The target is an ABM domain-containing protein from Hyphomicrobiales.

Target sequence: MFIAMNRFKVVKGEEAAFETVWSSRKTRLDEMNGFIAFRLLKGPEKEDHTLYSSHTTWASKEDFTAWTKSDQFRESHRNAGQPRATPMYLGHPEFEGFETVLSEANPHLPRQAAE

Starting antibody Fv, numbered sequentially along each chain: VH: QVQLVQSGAEVKKPGSSVKVSCKASGYDFIFSYLHWVRQAPGQGLEWIGYIDILTDSTEYNQKFKDKATITADESTNTAYMELSSLRSEDTAVYYCARFGYDSSYWGQGTLVTVSS VL: DIQMTQSPSTLSASVGDRVTITCSASSSVVVVHWYQQKPGKAPKLLIYTTSKLQSGVPARFSGSGSGTEFTLTISSLQPDDFATYYCHQDYIYPWTFGQGTKVEVK

A model of the two together, with the target as the first chain:
Amino acid sequence: MFIAMNRFKVVKGEEAAFETVWSSRKTRLDEMNGFIAFRLLKGPEKEDHTLYSSHTTWASKEDFTAWTKSDQFRESHRNAGQPRATPMYLGHPEFEGFETVLSEANPHLPRQAAE
Amino acid sequence: QVQLVQSGAEVKKPGSSVKVSCKASGYDFIFSYLHWVRQAPGQGLEWIGYIDILTDSTEYNQKFKDKATITADESTNTAYMELSSLRSEDTAVYYCARFGYDSSYWGQGTLVTVSS
Amino acid sequence: DIQMTQSPSTLSASVGDRVTITCSASSSVVVVHWYQQKPGKAPKLLIYTTSKLQSGVPARFSGSGSGTEFTLTISSLQPDDFATYYCHQDYIYPWTFGQGTKVEVK
Repeated sequence: MFIAMNRFKVVKGEEAAFETVWSSRKTRLDEMNGFIAFRLLKGPEKEDHTLYSSHTTWASKEDFTAWTKSDQFRESHRNAGQPRATPMYLGHPEFEGFETVLSEANPHLPRQAAE
Repeated sequence: QVQLVQSGAEVKKPGSSVKVSCKASGYDFIFSYLHWVRQAPGQGLEWIGYIDILTDSTEYNQKFKDKATITADESTNTAYMELSSLRSEDTAVYYCARFGYDSSYWGQGTLVTVSS
Repeated sequence: DIQMTQSPSTLSASVGDRVTITCSASSSVVVVHWYQQKPGKAPKLLIYTTSKLQSGVPARFSGSGSGTEFTLTISSLQPDDFATYYCHQDYIYPWTFGQGTKVEVK
């Protein structure tokens, strides 16, 4: 299982607008083989920004890589890049990818944790 | 270690073009942004633009949108900047750079000299 | 375009002096970054997001400010600190640098 995170330094006061862009976006991730889940994560508030991360879970790194080369990926990034003259975040987003080396699940809560 | 290694100095005539290369190593090139910055002799730093390697999309300073063309080749981990219709005022050191949250990495610079 | 204006453009100082460089933005930029450049070398990041020191940068360097007014301070100038300093904003395209402040031997 592969986890991909893309971190954004959202300017203070732009949190609601940033979340709205993501909630209204059509990603077409549900069309991709091996796609498991998407989350937008709100992290700690810092002096100059609030940290956010997109979080996608994939069956394999190969499935994630296929997505980055897909028409679905290019279409979603083409449409997502045009919202405002003033950016909602500082600098560039920063990508981190993780391969799962240990996985544990609560045996008393099957399947519902993924939903 | 992150490294950005640029092509060598160029001497060009007015009206010609030049293509500067920037070869990256020590990090995941495809998930990054590569910037170009120029510095004319005795002058400050001017941001030219960047390329998002993953999407192949570019952003340019309006001053340079008809002068510079930024491209990348992910198979060789190399970014390029082509300057067209060179004039004497294009004489400068051109840097490629990677800007992170808490870091920056710069190429060694490429001197482009435009003279008749 | 956001104009970043540094003051002074040139500063003559002696070893041990307290040096202050200001950076004024034509509109709010949230944070600035500070770079040091020596002749024939690429710029080196000193301070990111206004006040945070890059790894390996001496504690005599500090940064402060917000909105449109930002300051780089060297508490006790050392021989290695004679250089040109640039502020940089990465919020509004085009990204812009200040015109530079040359700190030179008095």

All structures and outcomes here come from a structure prediction model, and none has been tested experimentally.

The first candidate is VH Y101→L, in CDR-H3. In the starting design, which serves as the reference, the tyrosine lies against target K9 and H49 and makes a backbone hydrogen bond to target E94. Computed binding goes up, and this candidate becomes the reference. Leucine contacts target R7, K9 and E94 and adds a backbone bond to K9, while VH R98 gains a salt bridge to E94 and VL T49 a hydrogen bond to K9. Leucine probably fits better along the aliphatic stems of these charged strand residues.

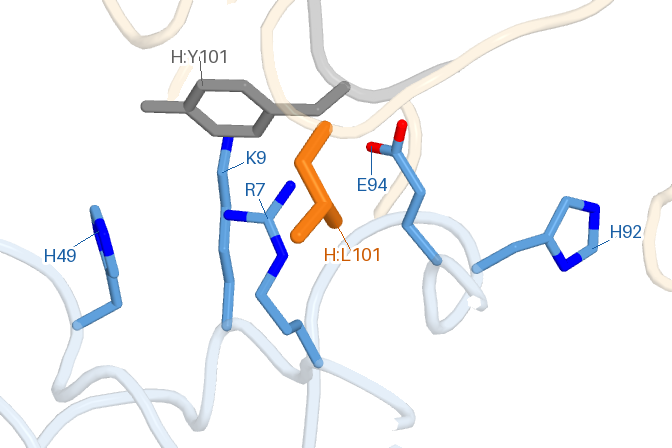
VH Y101→L near target R7, K9, H49, H92 and E94, with the old side chain gray, the new one orange and the target blue. Here and below, any dashes link polar atoms that lie close in one sampled model; only those that persist from model to model count as bonds in the text.

Next is VH D102→T/VL D90→K. The CDR-H3 aspartate forms a salt bridge with target K9; the CDR-L3 aspartate touches target G91 and bonds to it backbone to backbone. The candidate is far inferior by the score. VL K90 keeps the backbone bond, but VH T102 has no lasting contact, and the VH R98 salt bridge also disappears. Removing negative charge near target K9 is a plausible cause, though the two edits cannot be separated.

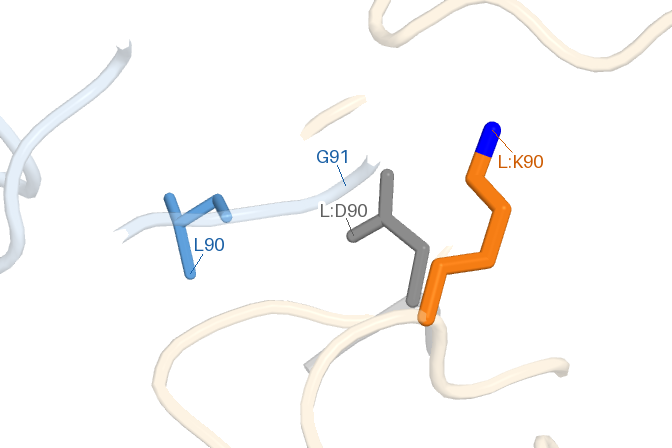
VL D90→K beside target L90 and G91.

VH F31→I/Y50→S replaces two aromatics: F31 in CDR-H1 rests on target F64, T68 and F95, and Y50 in CDR-H2 on target H92. Computed binding goes down. Isoleucine still reaches F64 and F95 but not T68, and serine only grazes H92. Both smaller side chains cover less of the target, so either could account for the loss.

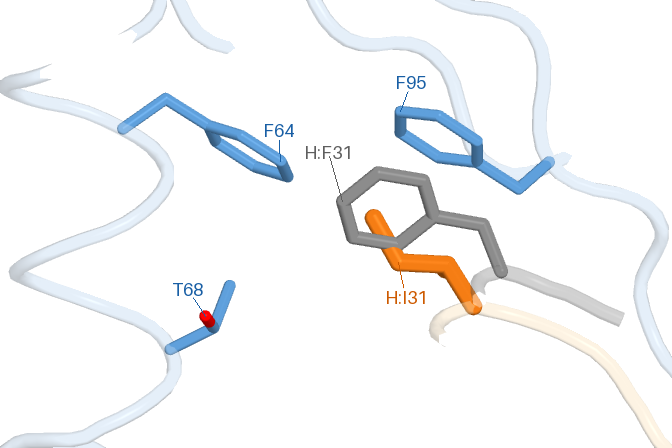
VH F31→I with target F64, T68 and F95.

In VH L101→Q/VL T49→N, the leucine starts out against target R7, K9 and E94, and the CDR-L2 threonine hydrogen-bonds to K9. Computed binding holds about level, and the reference stays. Glutamine keeps the backbone bonds and adds hydrogen bonds to the main chain of target R7 and H92, while asparagine preserves the link to K9. The polar contacts may offset the loss of leucine's nonpolar surface.

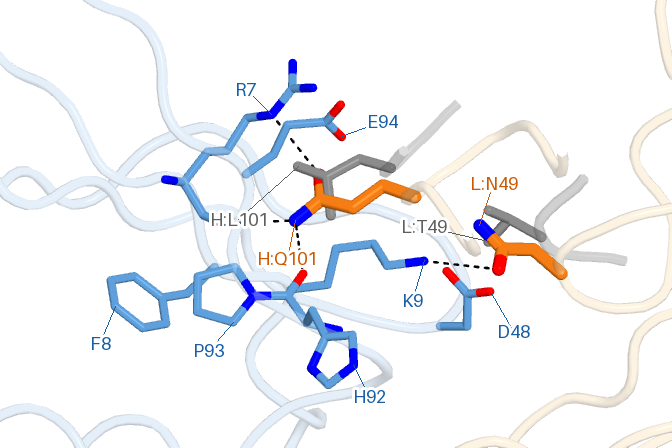
VH L101→Q/VL T49→N among target R7, K9, D48, H92 and E94.

VH Y50→N/VL V30→I alters the tyrosine on target H92 and a CDR-L1 valine touching target D48 and L90. By the score, this pair is inferior. Asparagine hardly reaches H92, and isoleucine keeps L90 while trading D48 for target V11. Both candidates that shorten VH Y50 have lost ground, which suggests its ring is useful against the histidine, although each carries a second edit.

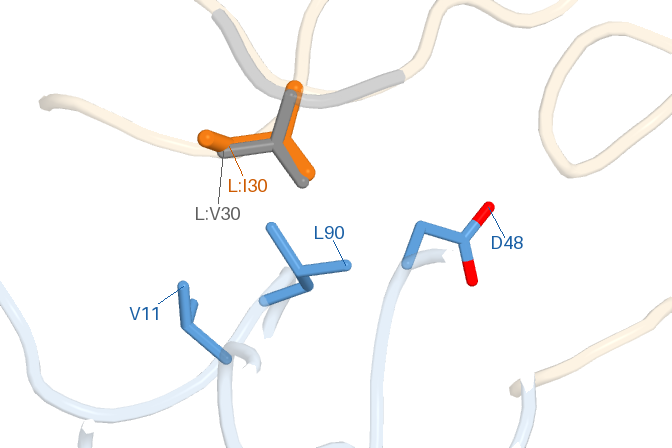
VL V30→I near target V11, D48 and L90.

VL Y91→D is a single edit in CDR-L3, where the tyrosine covers target V11, P87 and L90 and hydrogen-bonds to the P87 backbone. Computed binding goes down sharply. The model cannot place the antibody reliably, so there are no new contacts to interpret. A likely reason is the cost of bringing a carboxylate, which prefers water, against these nonpolar loop residues.

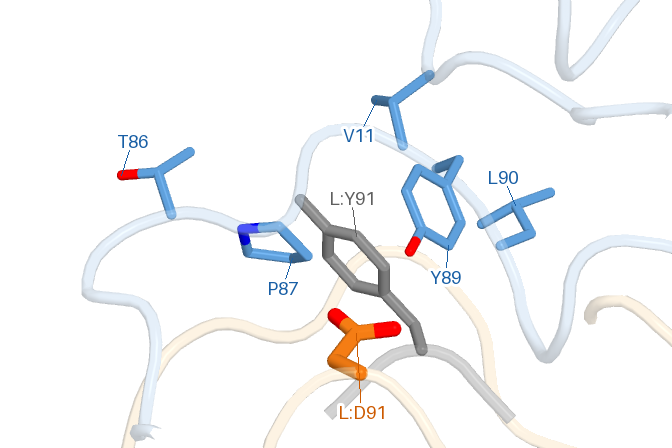
VL Y91→D with target V11, P87, Y89 and L90.

The next candidate is VH Y33→R/L101→G. Y33 in CDR-H1 lies over target H92 and P93, and L101 runs along target R7, K9 and E94. The result is far inferior by the score, and again the position of the antibody is uncertain. Glycine removes a side chain and makes the loop more flexible, while arginine puts a charge where a flat ring was. Either change could unsettle the interface.

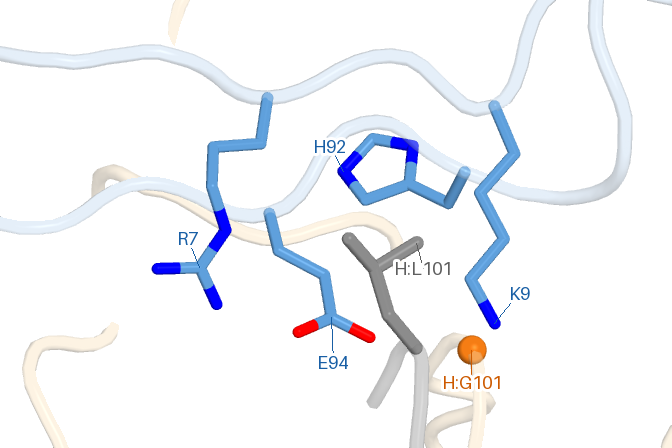
VH L101→G with target R7, K9, H92 and E94.

VL V31→Y/Y91→W enlarges two neighbors of target L90. The valine also touches target D48, and the tyrosine target V11 and P87. Computed binding goes down by a wide margin. The new rings touch the same residues, but the hydrogen bond to P87 is gone and the antibody shifts. VH L101 loses its contact with target R7 and its backbone bond to K9, and VH R98 loses its salt bridge. The combined bulk may push CDR-H3 out of place.

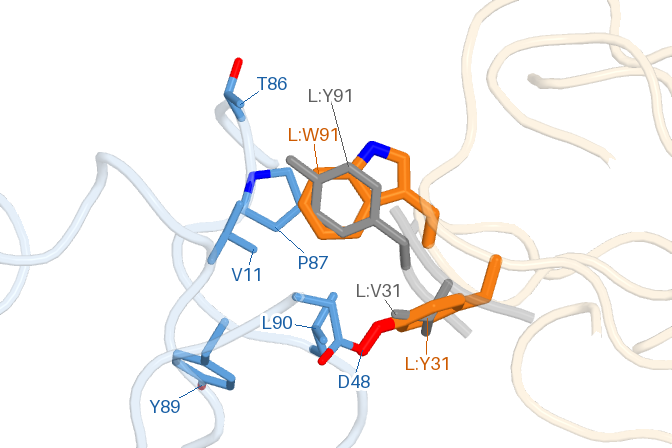
VL V31→Y/Y91→W around target V11, D48, P87 and L90.

VH F31→Y/L101→W changes the phenylalanine on target F64, T68 and F95 and the leucine on target R7, K9 and E94. This candidate is superior by the score, and both edits enter the reference. Tyrosine keeps F64 and F95. Tryptophan extends to target F8 and L51, hydrogen-bonds to the H92 backbone and retains the backbone bond to E94, although the VH R98 salt bridge is lost. The indole offers both a broad nonpolar face and an NH donor, which may suit these strands, but this pair alone cannot assign the credit.

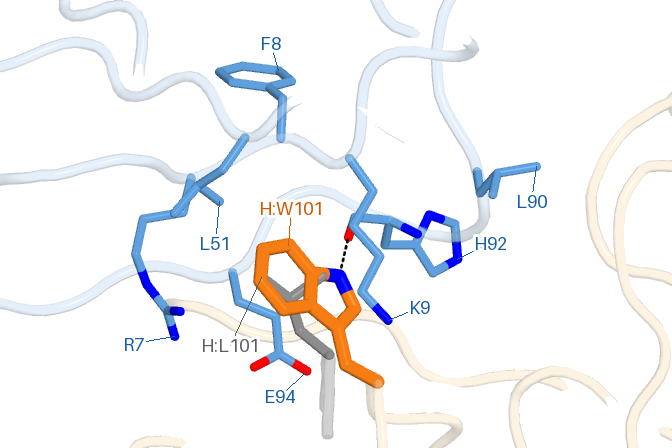
VH L101→W among target R7, F8, K9, L51, H92 and E94.

In VH F99→M/VL Y91→P, the CDR-H3 phenylalanine only brushes target H92, whereas the tyrosine covers target V11, P87 and L90. Computed binding is essentially unchanged, so the reference is kept. Methionine remains marginal, and proline retains only L90. VL D90 loses its backbone bond to target G91, but both it and VL V31 pick up L90, perhaps in compensation. The tyrosine ring appears dispensable, which points to charge as the trouble with aspartate at VL 91.

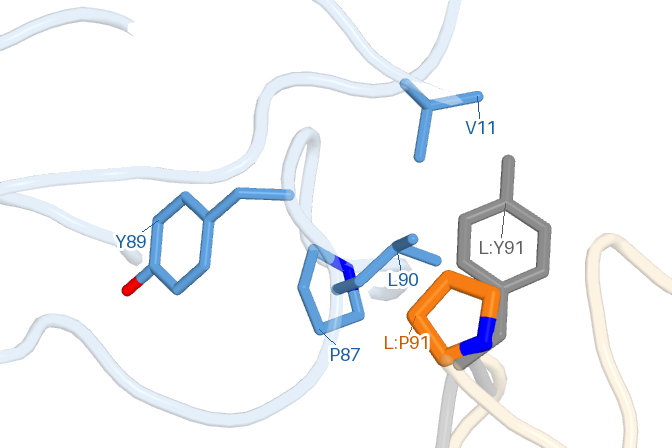
VL Y91→P with target V11, P87, Y89 and L90.

VL Y93→F removes the hydroxyl from a CDR-L3 residue in glancing contact with target H92. The candidate is level with the reference by the score and is not kept. Phenylalanine makes the same faint contact, so the hydroxyl probably contributes little.

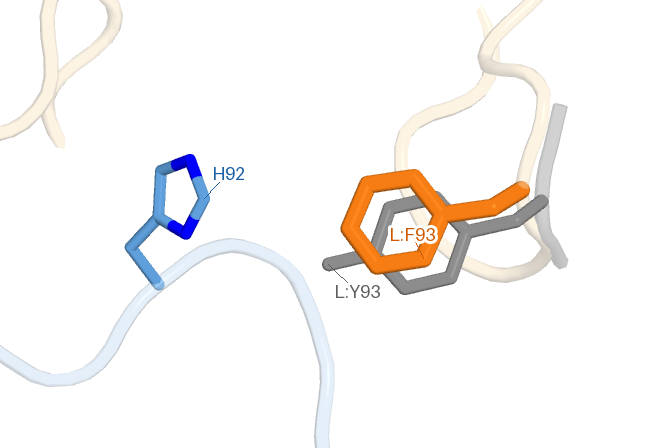
VL Y93→F beside target H92.

VH W101→Q replaces the indole that spans target R7, F8, K9, L51 and E94. Computed binding goes down. Glutamine hydrogen-bonds to target R7 and the H92 backbone, and the VH R98 salt bridge returns, but contact with F8 and L51 is lost. The extra polar bonds apparently do not make up for that nonpolar coverage. Since glutamine roughly matched leucine earlier, albeit with a second edit, this supports tryptophan as a contributor to the gain from VH F31→Y/L101→W.

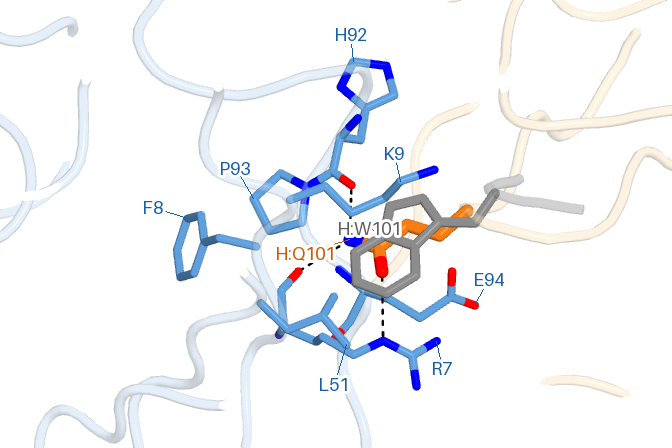
VH W101→Q among target R7, F8, K9, L51, H92 and E94.

VH Y31→F/Y33→R edits two CDR-H1 tyrosines, the first on target F64 and F95, the second on target H92 and P93. By the score, the candidate is far inferior. Phenylalanine keeps the same partners, while arginine hydrogen-bonds to H92 but no longer covers P93. Arginine is the likelier cause: VH F31 was present in earlier references, and both candidates with VH R33 fare very poorly. A flat ring probably suits the histidine and proline better than a flexible cation.

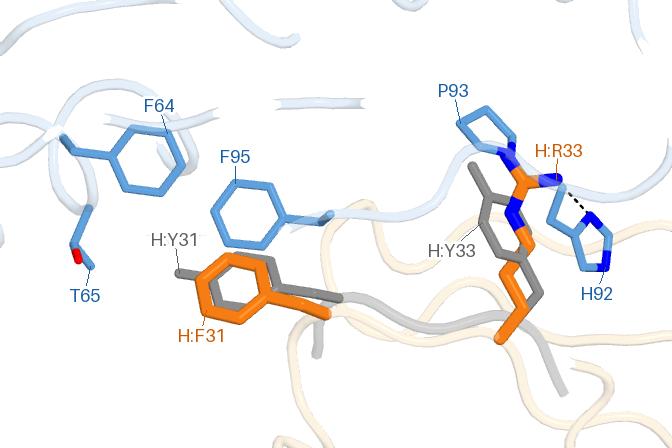
VH Y31→F/Y33→R with target F64, H92, P93 and F95.

Next comes VH G100→K/VL D90→E. The CDR-H3 glycine scarcely meets target E94, and the aspartate touches target G91 and bonds to its backbone. Computed binding goes up, making this the new reference. Lysine now lies against E94, and glutamate keeps the backbone bond without the close contact. The added surface and a positive charge near E94 could explain the gain, but no salt bridge is modelled between them and neither edit is tested alone.

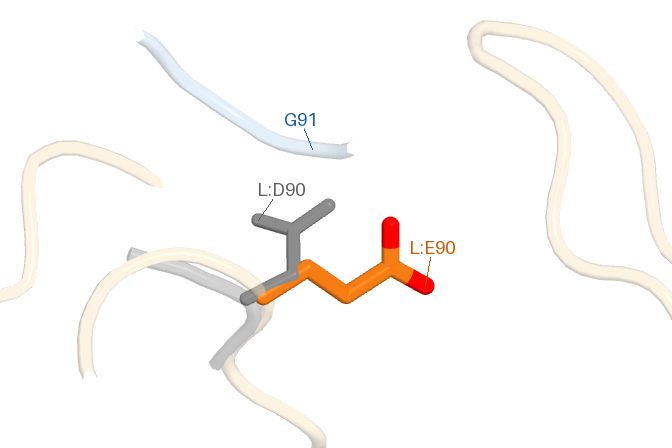
VL D90→E beside target G91.

VH W101→M/VL W95→N replaces two tryptophans, one on the strands around target F8 and L51, the other in CDR-L3 against target G91 and H92. Computed binding goes down steeply. Methionine touches target K9 and L90 and keeps the backbone bond to E94, but gives up R7, F8 and L51. Asparagine makes no persistent contact, and VL E90 loses its bond to G91. Losing both large rings probably leaves the center of the interface poorly filled, even with a new salt bridge from VL K52 to target E47.

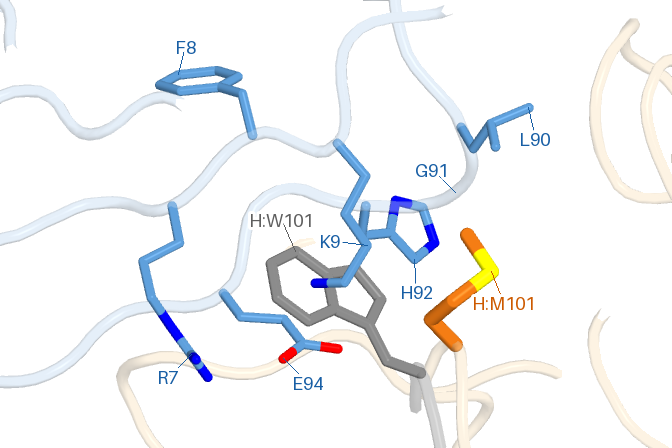
VH W101→M with target R7, F8, K9, L90 and E94.

VL Y91→L puts an aliphatic residue in place of the tyrosine on target V11, P87 and L90. The score does not separate it from the reference, which stays. Leucine touches only L90 and cannot make the hydrogen bond to P87. As with proline, a modest nonpolar residue against L90 seems sufficient.

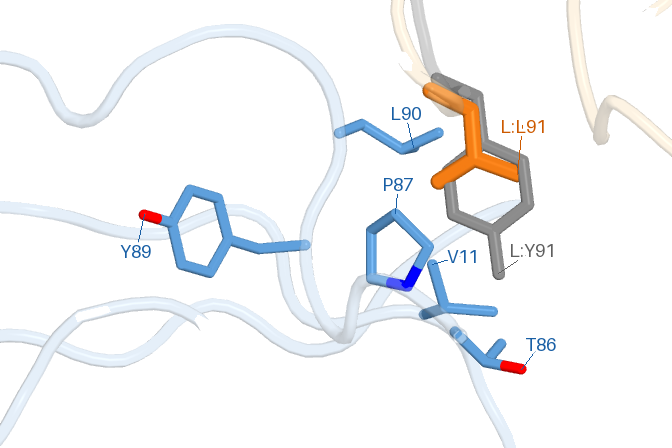
VL Y91→L with target V11, P87, Y89 and L90.

VL I92→Y changes a CDR-L3 residue resting on target P87. Computed binding stays about the same, and the edit is not carried forward. Tyrosine also rests on P87, and neighboring VL Y91 gains contact with target Y89. The larger ring finds no further partner, which may be why it adds nothing.

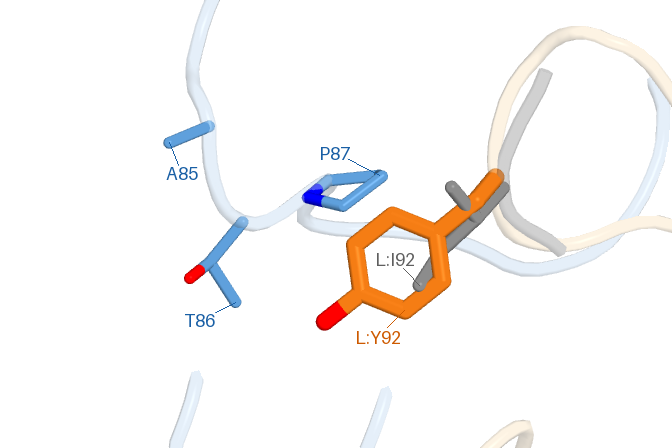
VL I92→Y near target A85, T86 and P87.

The best design overall is the reference set by VH G100→K/VL D90→E. It differs from the start by VH F31→Y/G100→K/Y101→W and VL D90→E, is far superior by the score, and has a confidently predicted interface.

Final sequence: VH: QVQLVQSGAEVKKPGSSVKVSCKASGYDFIYSYLHWVRQAPGQGLEWIGYIDILTDSTEYNQKFKDKATITADESTNTAYMELSSLRSEDTAVYYCARFKWDSSYWGQGTLVTVSS VL: DIQMTQSPSTLSASVGDRVTITCSASSSVVVVHWYQQKPGKAPKLLIYTTSKLQSGVPARFSGSGSGTEFTLTISSLQPDDFATYYCHQEYIYPWTFGQGTKVEVK

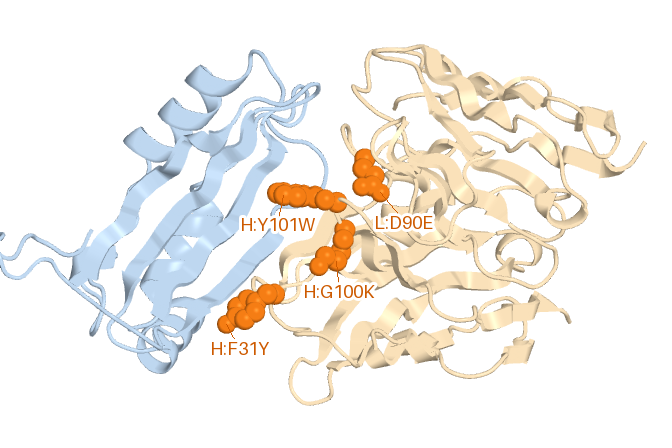
The final complex, with the target pale blue, the binder pale orange and the side chains that differ from the start as orange spheres.

The predictions favor a binder that surrounds the target's L90–P93 loop and covers the adjacent strands. The clearest preference is at VH 101, where tryptophan reaches target F8 and L51 while hydrogen-bonding to the backbone of H92 and E94. Around target H92, they favor keeping the rings of VH Y33, VH Y50 and VL W95, although that evidence comes from paired edits. VH H35 also hydrogen-bonds to H92 but is never varied.

An aromatic at VH 31 suits target F64 and F95, with the unedited VH L54 and T55 covering helical residues nearby. Lysine at VH 100, beside target E94, is favored together with glutamate at VL 90, whose backbone bonds to target G91. VL 91 accepts tyrosine, leucine or proline against target L90, and the substitutions tried at VL 92 and 93 make little difference.

The predictions argue against aspartate at VL 91, arginine at VH 33, enlarging VL 31 and 91 together, and removing the negative charges at VH 102 and VL 90 together. At the center of this site, they favor keeping broad aromatic coverage over trading it for extra polar bonds.